# A nanobody against a helical face of acylphosphatase

A helical surface poses a mixed chemical problem. Its nonpolar side chains reward burial, but they lie among carboxylates and amides that need new hydrogen-bond partners when water is displaced. Here that surface belongs to acylphosphatase from *Pseudoduganella*, and the binder is a nanobody. Nothing that follows is measured: all structures and outcomes are computed predictions.

Target sequence: MAIRLIIEGTVQGVGFRHALATEATALGLDGWVCNRRDGTVEACLRGPQDQVEALAAWSRHGPPGARVTGLTRTVADDGEIAGNGFHIAATR

Starting nanobody: QVQLVESGGGLVQAGGSLRLSCAASGLTFSRSSLGWFRQAPGKEREFVAAITFLGLKFYADSVKGRFTISRDNSKNTQYLQMNSLKPEDTAVYYCAAGRPGNYYLESSYDYWGQGTQVTVSS

This is the structural model for those sequences.
């Protein structure tokens, strides 16, 4: 299963990317997370459906200090997640 | 030194409920992955449930919908609520804690309790 998330709100500077990446890495998911210059957080997640769904559900609330006001979920193209592993990507 | 102490086990009729508790000392649960495993006589220890460092919950298929894992970080305690118990749930139940890792692998957990017996009679 592969999905893309766009997470809106007070979501940068609150540890969102770190929390998501730590959990995704521990679960063995593939993908990435980054800040976007419009103030959102973007993530692509690939892995078992239960694990991807659970992390997407958590992203609706985020870590303490975050205030999520919107979450857009779409199907991700496997080509957007090249190789194995999960990392924090450059701001875009 | 880290200690995990399970409680709440016992004898219960099929269809009944039990709540297991696991209290920790020397370890901060808020930065840990937490799990429950069980071992029936003559079988290998098997994964039951986990709650991850972000609070995501995962269950073995055999207990999904009947068991609920939770944690109270202020009390350094995790819980396993077991409903609709069946004789095949009879086992010693172990509390486990470790660094973030693959939740169903025993090797992801650094600390283990001594176990509490759960017996489900027909």
């Amino acid at each position: 299963m592969a999905i893309r998330l766009i997470i809106e709100g007070t979501v940068q500077g609150v540890g969102f990317r770190h929390a998501l990446a730590t959990e995704a890495t521990a679960l063995g998911l593939d993908g990435w997370v980054c800040n976007r210059r419009d103030g959102t957080v973007e993530a692509c997640l690939r892995g078992p459906q239960d694990q991807v769904e659970a992390l997407a559900a958590w992203s609706r609330h985020g870590p303490p200090g975050a205030r999520v006001t919107g979450l857009t979920r779409t199907v991700a193209d496997d080509g957007e997640i090249a190789g194995n592993g999960f990392h924090i990507a450059a701001t875009r | 030194q880290v200690q995990l102490v399970e409680s709440g086990g016992g004898l219960v009729q099929a269809g009944g409920s039990l709540r297991l508790s696991c209290a920790a000392s020397g370890l901060t649960f808020s930065r840990s992955s937490l799990g429950w495993f069980r071992q029936a006589p003559g079988k290998e220890r098997e994964f039951v449930a986990a709650i991850t460092f972000l609070g995501l919950k995962f269950y073995a298929d055999s207990v999904k919908g009947r068991f609920t894992i939770s944690r109270d970080n202020s009390k350094n305690t995790q819980y396993l609520q077991m409903n609709s118990l069946k004789p095949e749930d009879t086992a010693v139940y172990y509390c486990a804690a470790g660094r973030p890792g693959n939740y169903y692998l025993e090797s992801s957990y650094d600390y283990w309790g001594q176990g509490t017996q759960v017996t489900v009679s027909s």

Residues are numbered sequentially along each chain, without an antibody numbering scheme. In the starting model, the binder's CDR2 loop hydrogen-bonds to target Glu23 through Thr52 and the backbone of Leu54. Binder Phe53, Leu54, Leu56 and Phe58 cover a patch that includes target Thr22, Leu27, Ala54 and Trp58. In CDR3, Asn102 shares a backbone hydrogen bond with target Ala26, and Tyr103 lies against target Leu27 and Gln51. Each candidate is made from, and compared with, the best design so far, called the baseline.

## CDR3 and the surface around target Ala26

If Phe53Leu and Asn102Tyr are introduced into the binder, binding is predicted to weaken greatly. Position 53 gives up its packing against target Thr22 and only grazes Glu23. Position 102 trades its backbone bond to target Ala26 for contact with Leu27. The new packing may not repay these losses, although the effects of the two swaps cannot be separated.

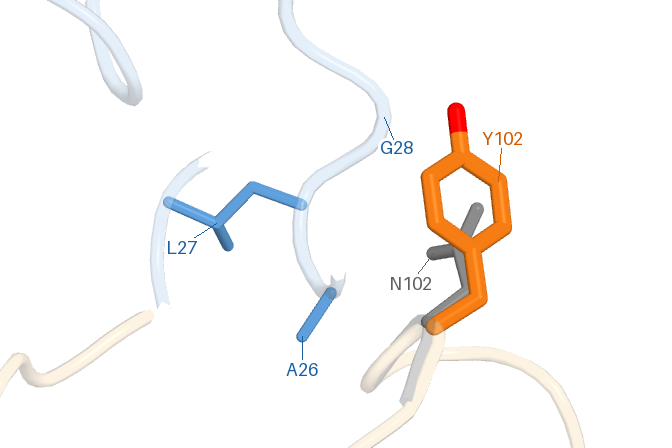
Asn102Tyr beside target Ala26, Leu27 and Gly28, with the old side chain gray, the new one orange and target residues blue. Here and below, any dashes link polar atoms that lie close in one sampled model; only those that persist from model to model count as bonds in the text.

With Ser33Pro, Pro100Ala and Asn102Tyr, modelled engagement with the target likely intensifies. Tyr102 now rests on target Gly28 and Pro48, while binder Gly101 takes over the backbone bond to target Ala26. Ala100 packs against that alanine, which the old proline only brushed, and Pro33 in CDR1 comes just within reach of it. Binder Tyr103 gains a hydrogen bond to target Asp50, as does the Phe53 backbone to target Glu23, though some packing on target Leu27 and Leu55 is lost. Removing a proline may let CDR3 settle differently, but no single swap can be credited. This candidate becomes the baseline.

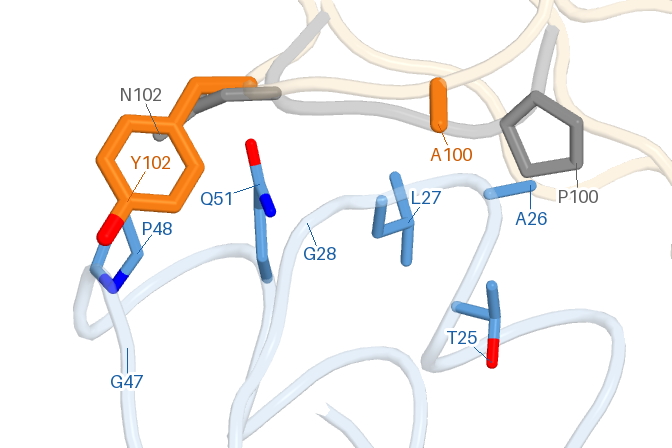
Asn102Tyr and Pro100Ala near target Ala26, Gly28 and Pro48, with the old binder laid onto the new pose.

With Tyr102Phe in place, the nanobody is expected to bind far worse. Tyrosine covers target Gly28 and Pro48, whereas the phenylalanine candidate has no reliably modelled binding position. Only the hydroxyl has been removed, which suggests that it matters, but the baseline contacts show no hydrogen bond to explain why.

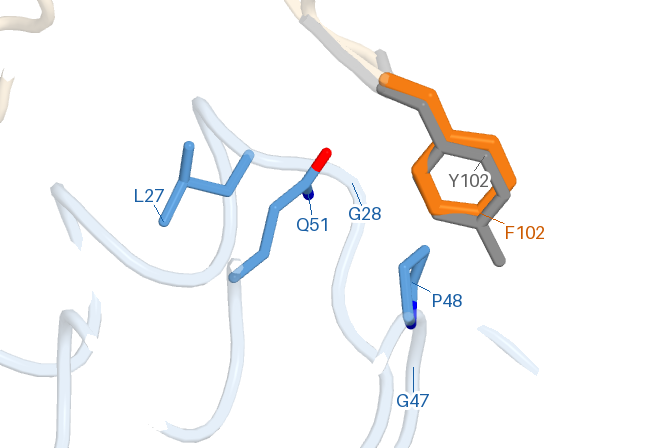
Tyr102Phe beside target Gly28, Gly47 and Pro48.

The predicted affinity of the candidate bearing Pro33Leu, Phe53Asn and Tyr103Asn is seemingly much lower than the baseline's. It lacks one ring that lay on target Thr22 and Glu23 and another that lay on Asp50 and Gln51, and its placement is uncertain. Lost packing surface or an altered CDR1 could each contribute.

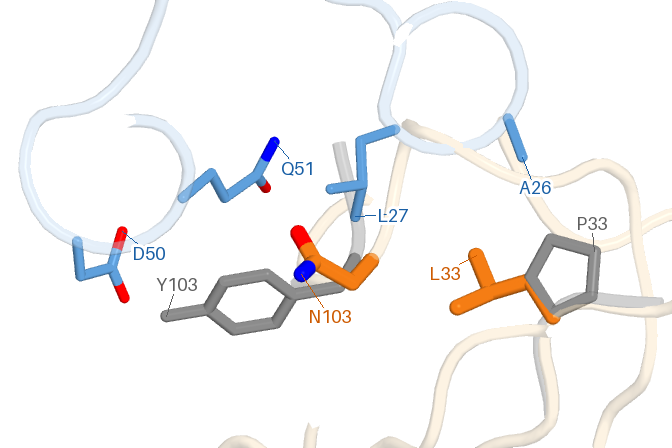
Tyr103Asn and Pro33Leu near target Ala26, Asp50 and Gln51, with the candidate laid onto the baseline pose.

## From target Glu23 to the Gly28 loop

It would seem that Leu54Tyr leaves predicted affinity lower. Tyrosine keeps leucine's backbone bond to target Glu23 and its packing on Glu23 and Trp58, and also reaches Ala19 and Thr22. Other contacts appear elsewhere, but binder Thr52 and Phe53 stop packing against Glu23. The larger ring may disturb the fit around this glutamate, so that touching more of the target brings no benefit.

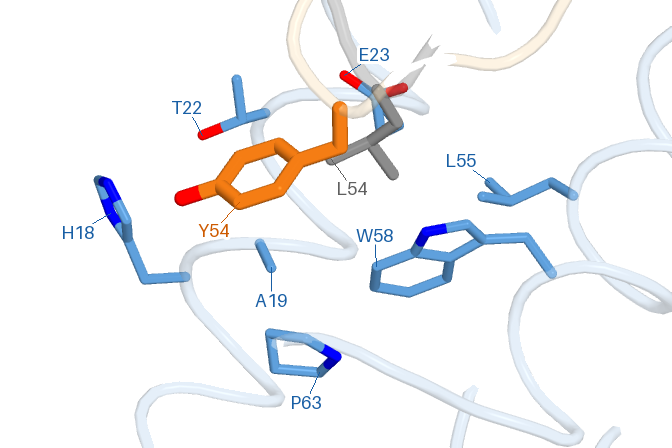
Leu54Tyr among target Ala19, Thr22, Glu23 and Trp58.

If Tyr102Lys is introduced, computed binding weakens sharply. Lysine still meets target Gly28 but not Pro48. Target Ala26 loses both the packing of binder Ala100 and the backbone bond from Gly101. New contacts with target Leu27 and Gln51 apparently cannot compensate for this loosening of CDR3.

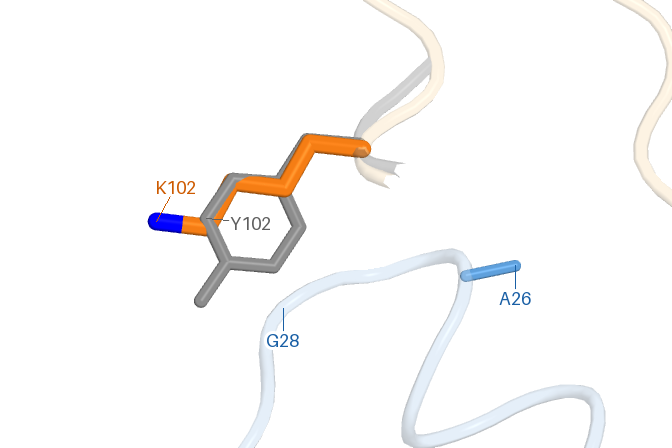
Tyr102Lys near target Ala26 and Gly28, with the old binder laid onto the new pose.

The Phe53Leu candidate's engagement with the target is predicted to intensify. Leucine preserves the backbone bond to target Glu23 and packs on Ala26, where phenylalanine lay against Thr22 and Glu23. A compact aliphatic group may fit the alanine methyl well, and the swap is carried forward. The new baseline differs from the unfavorable first candidate only by Ser33Pro and Pro100Ala, so the value of the Leu53 and Tyr102 pairing appears to depend on one or both of those swaps.

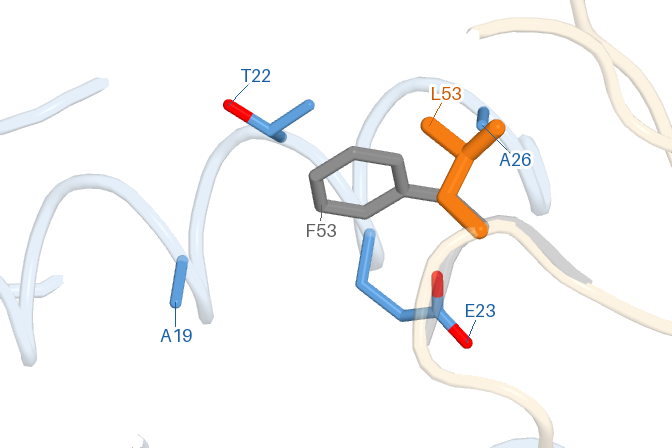
Phe53Leu beside target Thr22, Glu23 and Ala26.

With Tyr102Arg in place, the modelled nanobody plausibly binds much worse. Arginine replaces packing on target Gly28 and Pro48 with hydrogen bonds to the backbone of Leu27 and Gly28. CDR2 gains some packing, but binder Phe58 leaves target Asp50 and binder Tyr103 loses its backbone bond to target Gln51. As with lysine, a flexible cation seems a poor substitute for the phenol ring, even when it finds polar partners.

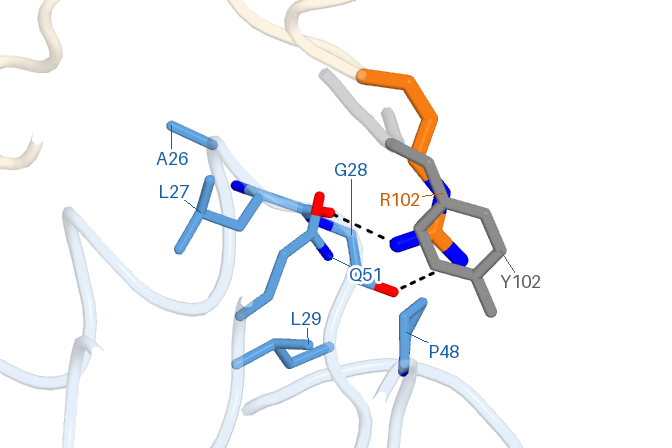
Tyr102Arg near target Leu27, Gly28 and Pro48.

## The CDR2 leucines and the CDR3 side chains

The candidate with Leu53Val, Leu56Phe and Arg99Tyr seemingly has far lower computed affinity than the baseline. Before the swaps, the leucines pack on target Ala26 and Ala54 respectively, and the arginine merely skims Ala26. Afterwards, no dependable arrangement emerges. Valine may reach too little or phenylalanine too far, but the cause is unresolved.

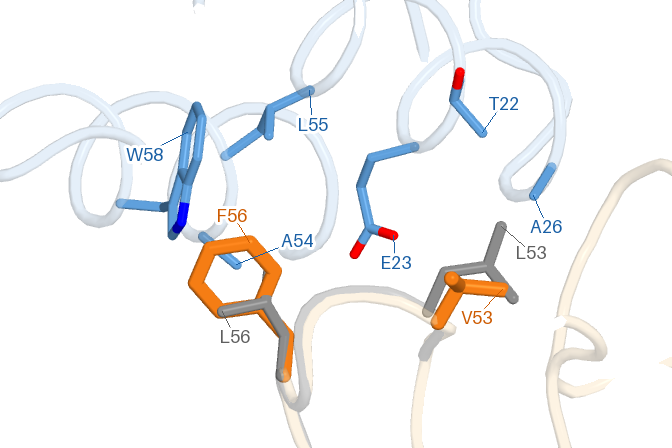
Leu56Phe and Leu53Val near target Ala26, Ala54 and Trp58, with the candidate laid onto the baseline pose.

It would seem that Leu54Asp and Leu56Arg together leave predicted affinity much lower. The original leucines cover target Glu23, Trp58 and Ala54, while the charged candidate cannot be placed with confidence. Aspartate would bring a negative charge close to Glu23, and either new side chain would probably be costly to bury against nonpolar surface.

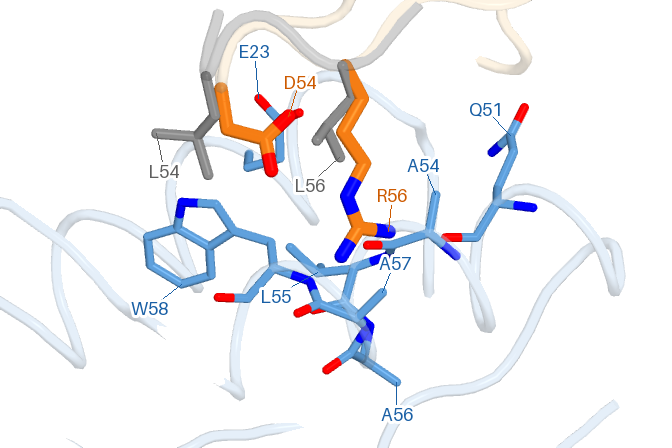
Leu56Arg and Leu54Asp near target Glu23, Ala54 and Trp58, with the candidate laid onto the baseline pose.

If Leu53Tyr and Tyr102Trp are introduced, binding is expected to fall steeply. Both swaps enlarge residues already in contact, one with target Ala26 and the other with Gly28 and Pro48, and the resulting complex is too uncertain to interpret. Crowding is a possible cause, as is loss of the hydroxyl at position 102.

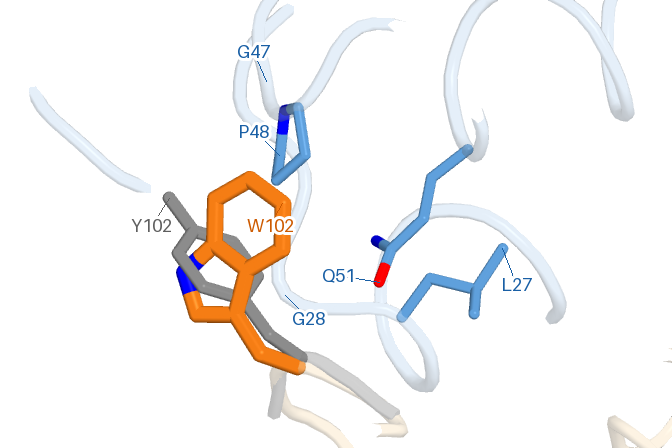
Tyr102Trp near target Gly28, Gly47 and Pro48, with the candidate laid onto the baseline pose.

With Ala100Leu and Tyr103Arg, modelled engagement likely fades a great deal. Despite its size, Leu100 makes no lasting contact, whereas alanine sat against target Ala26. Arg103 only brushes target Leu27 and Gln51, forfeiting tyrosine's packing and hydrogen bonds at Asp50 and Gln51. Binder Leu56 packs more widely, apparently without offsetting the losses in CDR3.

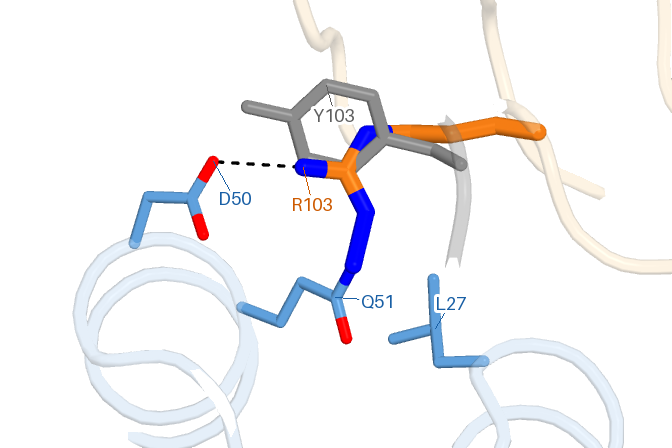
Tyr103Arg beside target Leu27, Asp50 and Gln51.

With Leu53Val, Arg99Asp and Tyr102His in place, the nanobody is predicted to bind far worse. The baseline residues touch target Ala26, Gly28 and Pro48, but no trustworthy contacts can be assigned to their replacements. The result fits the sensitivity of position 102, although histidine is not tested alone.

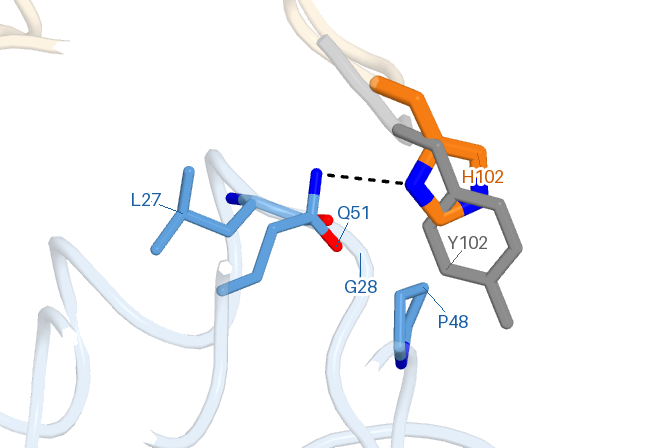
Tyr102His near target Gly28, Pro48 and Gln51.

## The polar contacts at target Glu23 and Gln51

The computed affinity of the Thr52Ser and Tyr103Val candidate is seemingly higher than the baseline's. Serine keeps the hydrogen bond to target Glu23 while shedding threonine's packing on Glu23 and Leu27. Valine gives up tyrosine's contacts with target Asp50 but retains both packing and a backbone bond at Gln51. Binder Phe58 also regains target Leu27. The smaller residues may let the surfaces settle together, though their separate contributions are unknown. Both swaps enter the baseline.

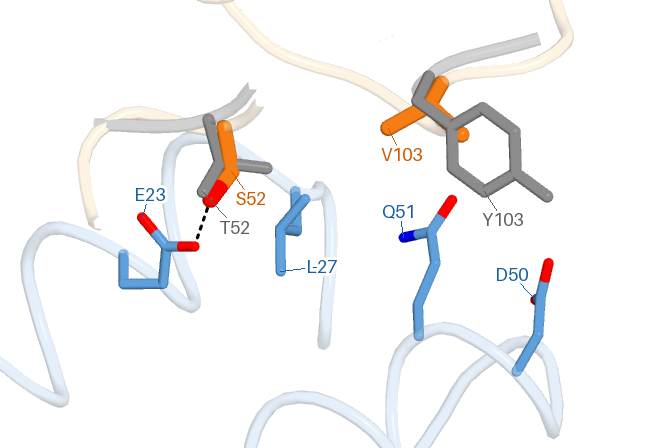
Tyr103Val and Thr52Ser with target Glu23, Leu27, Asp50 and Gln51.

## The target Trp58 patch and the CDR3 backbone

It would seem that Leu56Tyr and Gly101Ile leave expected affinity far lower. In the baseline, Leu56 nestles against target Ala54, Leu55 and Trp58, and Gly101 bonds to the backbone of target Ala26. The candidate finds no convincing binding position. Tyrosine may overfill the patch, or branched isoleucine may prevent a backbone shape open to glycine.

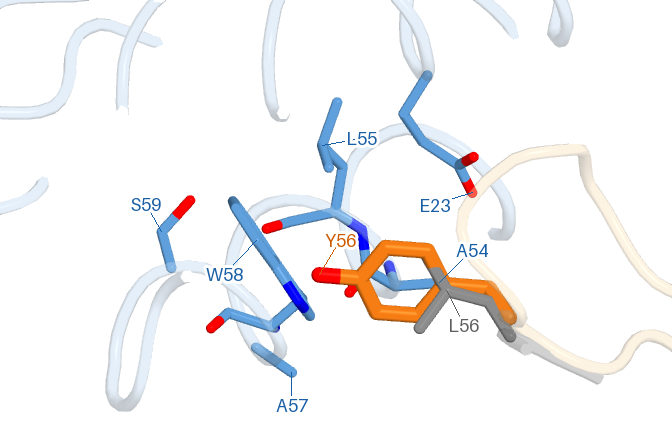
Leu56Tyr near target Ala54, Leu55 and Trp58, with the candidate laid onto the baseline pose.

If Ala100Gly and Gly101Met are introduced, predicted binding weakens greatly. Without its methyl group, position 100 hardly reaches target Ala26. Met101 packs against target Thr25, and its backbone bond shifts from Ala26 to Gly28. These new contacts appear not to replace the close fit at Ala26.

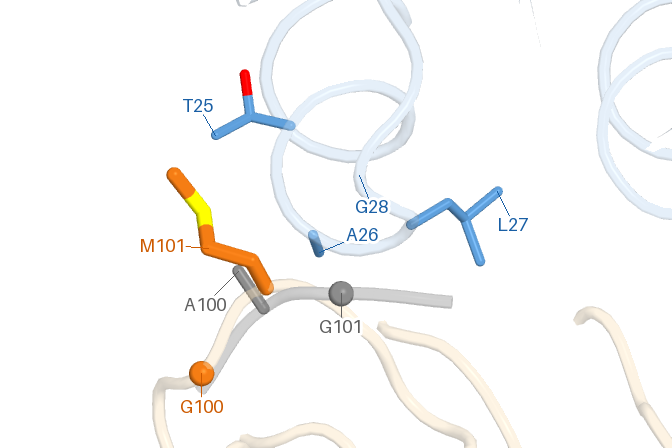
Gly101Met and Ala100Gly beside target Thr25, Ala26 and Gly28.

## The interface as a whole

The best design carries Ser33Pro, Thr52Ser, Phe53Leu, Pro100Ala, Asn102Tyr and Tyr103Val. Its interface is modelled with confidence, and it is predicted to bind far better than the starting nanobody.

Final sequence: QVQLVESGGGLVQAGGSLRLSCAASGLTFSRSPLGWFRQAPGKEREFVAAISLLGLKFYADSVKGRFTISRDNSKNTQYLQMNSLKPEDTAVYYCAAGRAGYVYLESSYDYWGQGTQVTVSS

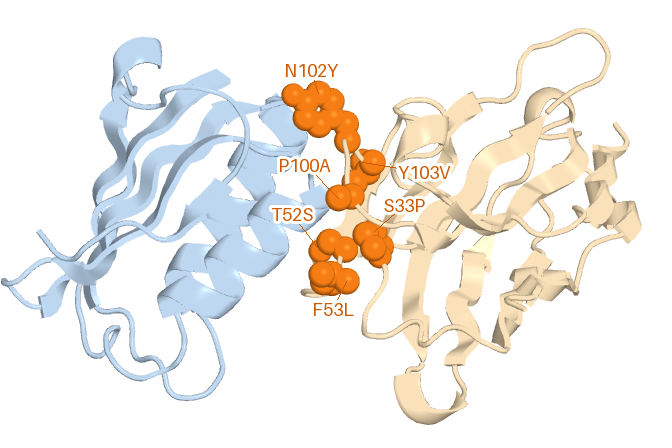
The whole final complex, with the target pale blue, the binder pale orange and side chains that differ from the start as orange spheres.

In CDR2, the predictions favor neutral hydrogen-bond donors around target Glu23: a small hydroxyl side chain at binder position 52 and the backbone of positions 53 and 54. Leucines at 53, 54 and 56 cover target Ala26 and the Trp58 patch, while binder Phe58 spans target Leu27, Asp50, Gln51 and Ala54.

In CDR3, they favor alanine at 100 and glycine at 101 close against target Ala26, in a binder that also carries Pro33. The clearest preference is for tyrosine at 102, over target Gly28 and Pro48, with binder Tyr104 also resting on that proline. Alongside Ser52, valine suffices at 103 to hold target Gln51.

Single swaps argue against phenylalanine at 53, tyrosine at 54, and phenylalanine, lysine or arginine at 102. Combined swaps argue, less specifically, against charge at 54, 56 or 103, aromatic rings at 56, and added bulk at 100 or 101. Overall, the predictions favor compact, uncharged side chains around Tyr102 that preserve the binder's backbone hydrogen bonds to target Glu23, Ala26 and Gln51.